Mutating a minibinder against a DUF3052 domain-containing protein

Target, a DUF3052 domain-containing protein: MGTLLKKLDSKANNNMVIFNMPPEFEPVERNLHKDIHIYKSNTAIKTEFILIFIKTKAELEHFTKHNRSYLLSFSDGLIWFAYPKENSEKYGKKSDISRDRGWEPLMNLGYKGVRIVSIDNDWTAFRVRKEEYIIKQRKA

Starting binder: QISRGGGFFSFVREEANPDPDDLAEYIREFIHSSKRLLKEFIEILSNPDSGESTIEDLKYLFQRFVSDINYLIQYIEFFLEQ

In silico complex, binder last:
Amino acid sequence: MGTLLKKLDSKANNNMVIFNMPPEFEPVERNLHKDIHIYKSNTAIKTEFILIFIKTKAELEHFTKHNRSYLLSFSDGLIWFAYPKENSEKYGKKSDISRDRGWEPLMNLGYKGVRIVSIDNDWTAFRVRKEEYIIKQRKA
Amino acid sequence: QISRGGGFFSFVREEANPDPDDLAEYIREFIHSSKRLLKEFIEILSNPDSGESTIEDLKYLFQRFVSDINYLIQYIEFFLEQ
């Protein structure tokens, strides 16, 4: 199993949905097909293992508006948002999203960020969960 | 005047990541966040329109920084236990 799937905690999931994949990620995606079935952007979300690439707060707003019902009803699977590192030469200067800014669209839906992983030199991924599940976990 | 949308990250021990490259990225983001908070502090202290709302803004920024430090400490403690 590839290092990325281990970092994203794929474990029992046989399917992964990737939204808005950047073109330079195609070789990484091709390698992932060895270990997991991958569905592309605009596919109906049927799995509980999702990776969404966003570069800006506006892109996050767009995703949350168009998937609001899904995000409100989601039952604590794996949702990862990949966003540009601030020091990325390709994307960093144009991005208005980081660990502590730009997440209001998800915060307003009751989500918190709980885990950060480094994908590569340009991308960080942020696992997000509904706060209600975090509270339950702390009591357990 | 200041952003009140901070505090999206929540340390959860069961989600804690023992990978040193991921801790390094977390620390890099903490440094960037802290630099932004410092700039906000300086801007508020340089604003001639002082008052009750200025004190509340400073209190909010300080509380946000304290929370960020506490989460960083918890993550580092987790990492050192591995």
């Amino acid at each position: 199993m590839g290092t990325l799937l281990k970092k994203l905690d794929s474990k029992a999931n046989n399917n992964m949905v990737i939204f808005n994949m950047p073109p330079e990620f195609e070789p990484v995606e091709r390698n992932l097909h060895k270990d997991i079935h991958i569905y592309k952007s605009n596919t109906a979300i049927k799995t509980e293992f999702i990776l969404i690439f966003i570069k800006t707060k506006a892109e996050l707003e767009h995703f949350t508006k168009h998937n609001r019902s899904y995000l409100l009803s989601f039952s604590d699977g794996l949702i990862w948002f990949a966003y540009p590192k601030e020091n990325s030469e390709k994307y960093g200067k144009k991005s208005d999203i980081s660990r502590d800014r730009g997440w209001e669209p998800l915060m307003n839906l009751g989500y918190k960020g709980v885990r950060i992983v480094s994908i590569d030199n340009d991308w960080t991924a942020f696992r997000v969960r509904k706060e209600e599940y975090i509270i339950k976990q702390r009591k357990a | 005047q200041i952003s009140r949308g901070g505090g999206f990250f929540s340390f959860v021990r069961e989600e804690a990541n023992p990978d040193p490259d991921d801790l390094a990225e977390y620390i890099r983001e903490f440094i960037h966040s802290s630099k932004r908070l410092l700039k906000e502090f300086i801007e508020i202290l340089s604003n001639p329109d002082s008052g009750e709302s200025t004190i509340e803004d400073l209190k909010y920024l300080f509380q946000r920084f304290v929370s960020d430090i506490n989460y960083l400490i918890q993550y580092i403690e987790f990492f050192l236990e591995q």

All structures and outcomes described here are computed predictions, and none is an experimental measurement.

Step 1. Q: With the starting binder as the template, the best design so far, what does F8L+F11L do? A: The variant is expected to be a much weaker binder. In the binder's loop, F8 nestles among target residues including W103, L106, M107, F126 and V128, and pairs its backbone with G113. L8 keeps only M107, and L11 loses a backbone hydrogen bond to target R138. Leucine probably cannot fill the hydrophobic pocket as the ring does, though either mutation may contribute.

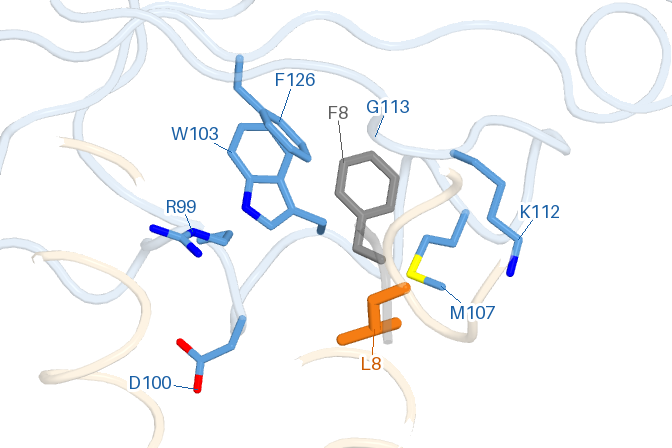
F8L near target W103, M107 and F126, with the old side chain gray, the new one orange and target residues blue. In every panel, a dashed line is a polar contact in that particular model; the text follows the consensus of the predictions, so the two can differ.

Step 2. Q: How does Y26N+R28H, in the binder's first helix, fare? A: It is expected to reduce affinity sharply. N26 still hydrogen-bonds to target R99 and adds a bond to the I116 backbone, but the tyrosine's packing against R99 disappears. Binder position 28 only grazes target N87 either way, so the missing ring is the likelier cause.

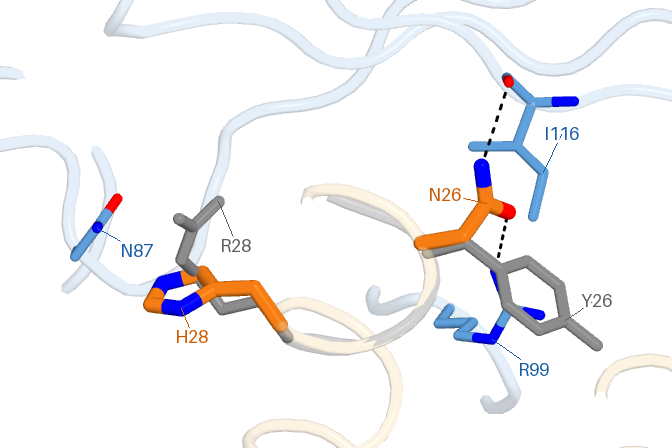
Y26N+R28H with target N87, R99 and I116.

Step 3. Q: What about D21H, early in the same helix? A: A weaker binder is expected. D21 just brushes target S118, and H21 finds no lasting partner, while binder E25 loses its hydrogen bond to target T124. The slim contacts at position 21 do not explain the result.

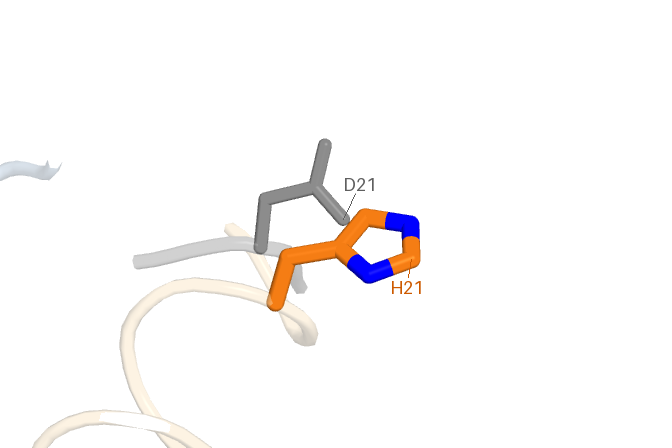
D21H on the binder, with no target residue near enough to draw.

Step 4. Q: What happens with F8K? A: This mutation is expected to reduce affinity greatly. The variant cannot be placed reliably on the target, so its contacts are unknown. The pocket lined by target W103, L106 and F126 is largely nonpolar, and burying a charged lysine there is presumably costly.

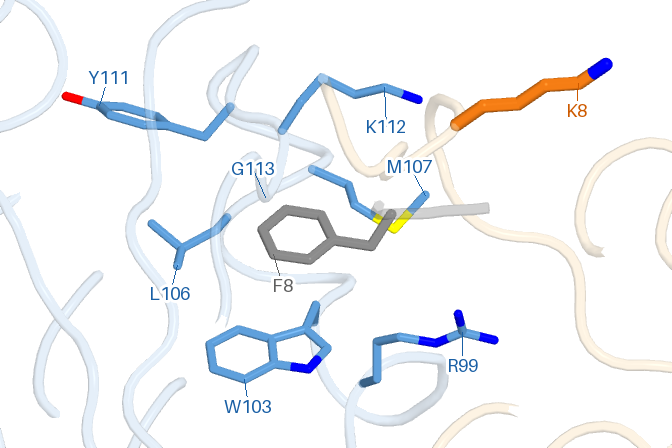
F8K laid onto the template's pose, among target W103, L106, M107 and Y111.

Step 5. Q: How does the loop respond to V12D+E15D? A: The pair is expected to make a weaker binder. D12 stays against target V114 and I134 and forms a salt bridge with R129. D15 bridges to target R115 and R127, whereas E15 reaches R127 and R129 and lies against V114. The new charge pairs may not repay the cost of setting a carboxylate beside hydrophobic side chains.

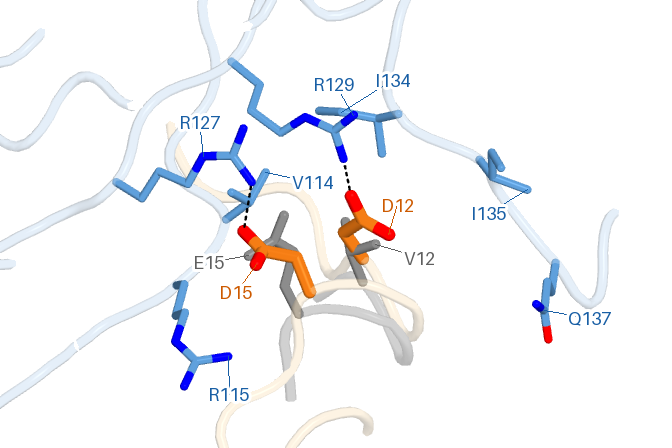
V12D+E15D with target V114, R115, R127, R129 and I134.

Step 6. Q: What follows from E15Y+S33K? A: A far weaker binder is expected, and no dependable bound structure emerges. Tyrosine removes the loop charge that pairs with target R127 and R129, while lysine replaces a small first-helix serine hydrogen-bonded to target D100. Lost salt bridges or crowding could be responsible.

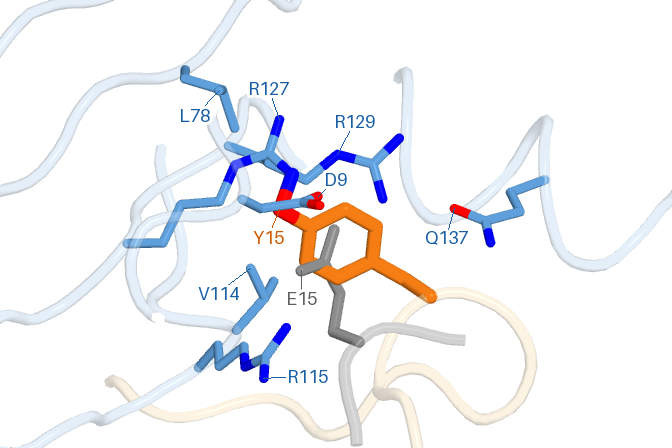
E15Y with target V114, R115, R127 and R129.

Step 7. Q: What does S10V do in the loop? A: It is expected to enhance affinity, and the variant becomes the template. Like serine, valine rests against target K112 and pairs its backbone with G113. Its branched side chain favors an extended backbone, which may steady this pairing with the target's strand. The loop also rearranges: binder E14 gains a salt bridge to target R127, and binder E15 turns to target K11.

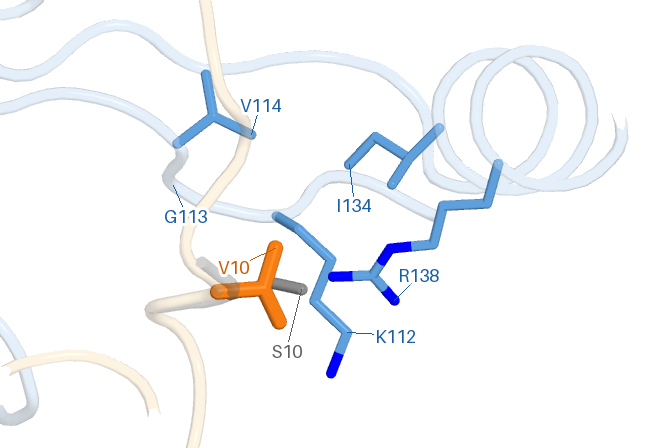
S10V beside target K112, G113 and V114.

Step 8. Q: On this template, how does F9W+E29D fare? A: It is expected to reduce affinity. In the loop, W9 keeps the phenylalanine's target neighbors R99, V114 and F126 and adds G113, R115 and I116. In the helix, D29 gains a salt bridge to target R99, but gives up hydrogen bonds to Y83 and the R99 backbone and sits near acidic E86. The shorter acid's losses may outweigh the broader ring's contacts, though neither is tested alone.

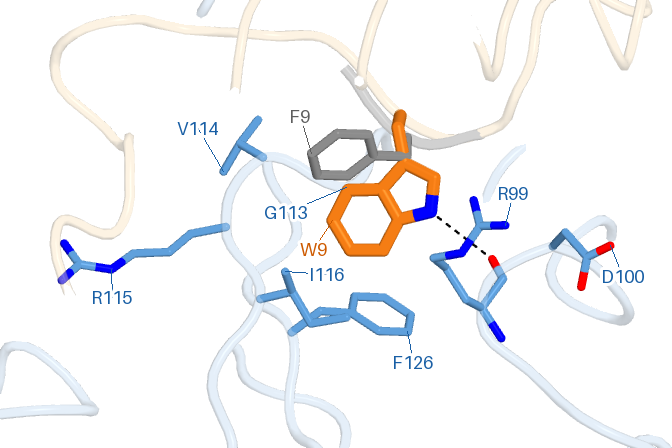
F9W with target R99, V114, I116 and F126.

Step 9. Q: What comes of E15D+H32N? A: This variant is expected to be a stronger binder, and both mutations join S10V in the template. D15 keeps the loop's salt bridge to target K11 and now also lies against that lysine. In the first helix, N32 touches and hydrogen-bonds to target E86 just as histidine does. Shorter side chains may hold the same partners with less flexibility to lose, but the credit cannot be divided.

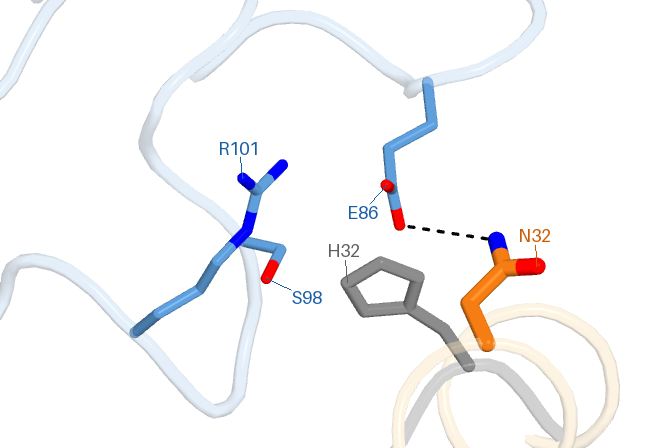
H32N near target E86, S98 and R101.

Step 10. Q: How does G5S+D21E compare? A: Predicted affinity is about the same, so the template stays. Both original residues only skim the target. In the loop, S5 meets target R101 and E104 and hydrogen-bonds to the G102 and W103 backbone, while binder E21 forms a salt bridge with target K7. These polar contacts may simply replace ones made with water.

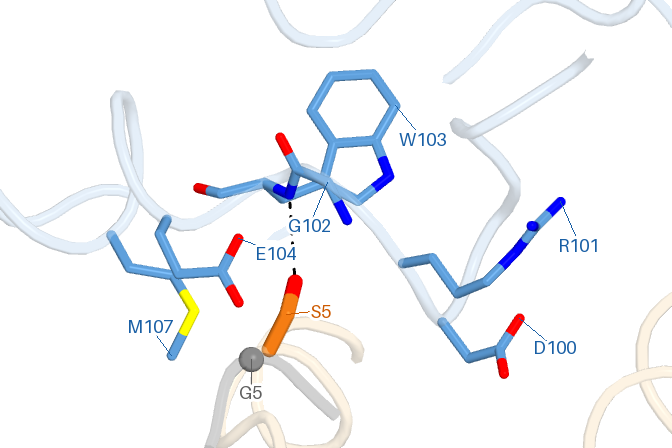
G5S with target R101, G102, W103 and E104.

Step 11. Q: What is the effect of E25Y in the first helix? A: It is expected to reduce affinity severely. Tyrosine keeps a hydrogen bond to target T124 and spreads onto I116, V117 and S118, but cannot form the glutamate's salt bridge with K85. The binder's loop also loses its bridges to target K11 and R127. Charge pairing appears to matter more here than added surface.

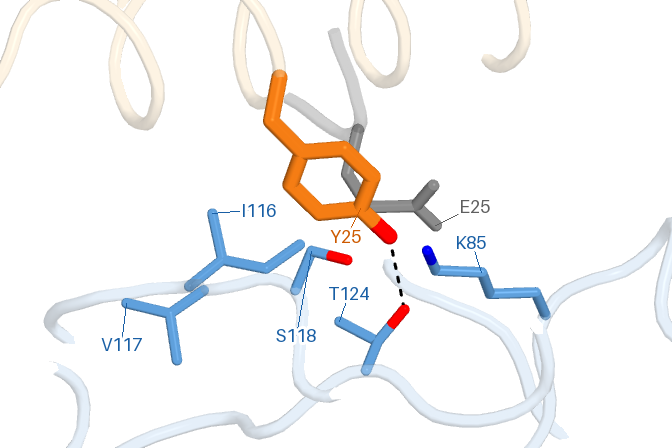
E25Y among target K85, I116, V117, S118 and T124.

Step 12. Q: And E25Y+Y26R together? A: The result is expected to be a much weaker binder than the template, with no trustworthy placement on the target. The acid facing target K85 is gone, and an arginine replaces the ring resting on target I116. Repulsion from the target's nearby R99 is plausible, but there are no contacts to confirm it.

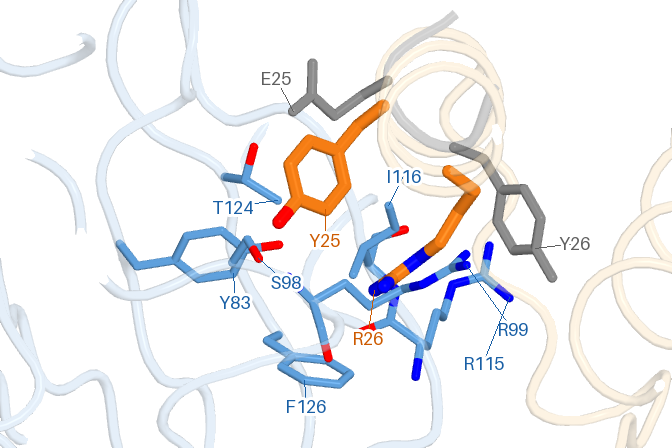
E25Y+Y26R laid onto the template's pose, with target Y83, R99, I116 and T124.

Step 13. Q: What does R13K+A16K do in the loop? A: The pair is expected to reduce affinity. Binder position 13 hardly reaches target Q137 with either residue. K16 retains the alanine's backbone hydrogen bond to target R115 and now leans on K6 and R115. Bringing a positive charge to those basic residues may be unfavorable.

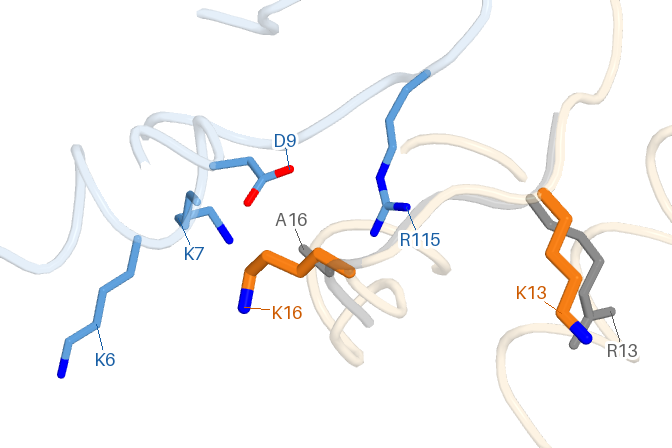
R13K+A16K with target K6, K7, D9 and R115.

Step 14. Q: What does G5S do by itself? A: It is expected to leave affinity essentially unchanged, and is not kept. Where glycine makes scant contact, serine again engages the target from R101 to E104. As in step 10, extra hydrogen bonds bring no clear predicted benefit.

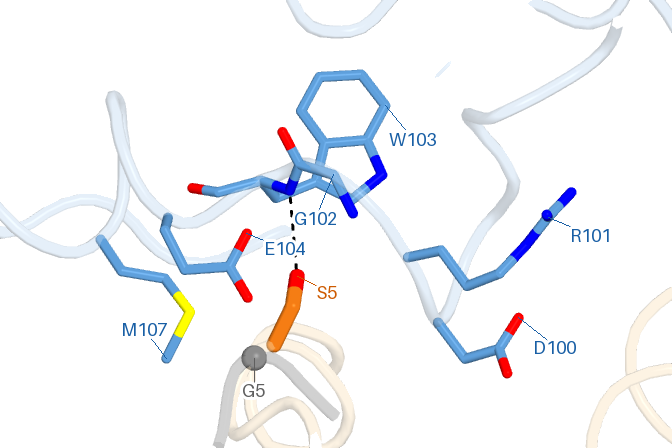
G5S beside target R101, G102, W103 and E104.

Step 15. Q: How does G7P+V10T fare? A: A weaker binder is expected. Both loop positions keep their backbone hydrogen bonds, to target K112 and G113 respectively, and T10 adds a bond to target R138. The contacts do not account for the decline; proline's rigidity or threonine's polarity might.

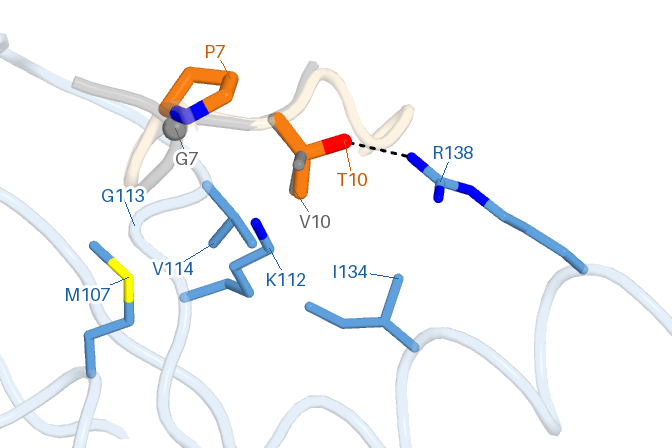
G7P+V10T with target M107, K112, G113 and R138.

Step 16. Q: What happens with V12N? A: Affinity is expected to stay about level, and the template stands. The side chain shifts from target V114 to I134. Nearby, binder D15 gains salt bridges to target R127 and R129, while binder E14 loses its bridge to R127. The loop seems to trade one set of contacts for a comparable one.

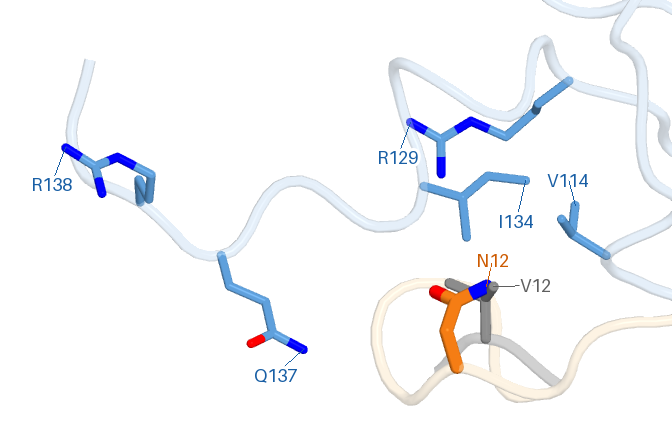
V12N near target V114, R129 and I134.

The best design carries S10V+E15D+H32N and is expected to be a much stronger binder than the starting design. Its sequence is: QISRGGGFFVFVREDANPDPDDLAEYIREFINSSKRLLKEFIEILSNPDSGESTIEDLKYLFQRFVSDINYLIQYIEFFLEQ

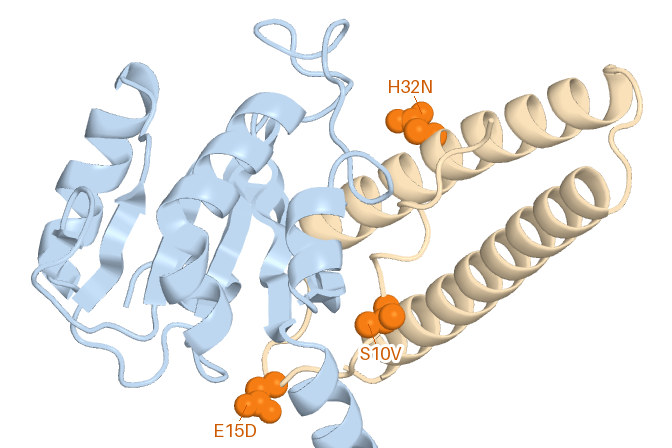
The final complex, with the target pale blue, the binder pale orange and the S10V, E15D and H32N side chains as orange spheres.

The predictions favor a binder whose loop pairs with the target strand at K112 and G113 and sets an aromatic ring, binder F8, into the target pocket around W103, L106 and F126. At binder position 10, valine is preferred to serine. Along the first helix, they favor keeping acidic E25 against target K85, aromatic Y26 on target I116 and the longer acid E29 reaching target Y83, although the evidence for Y26 and E29 comes from paired mutations. Short polar residues, binder D15 and N32, do well together opposite target K11 and E86.

The predictions disfavor lysine at binder position 8, histidine at 21 and tyrosine at 25, and every variant that adds a positive side chain in place of a neutral one fares worse. Extra contacts alone are a poor guide on this target: serine at binder position 5 adds them with no predicted gain, and tyrosine at 25 adds them with a large predicted loss.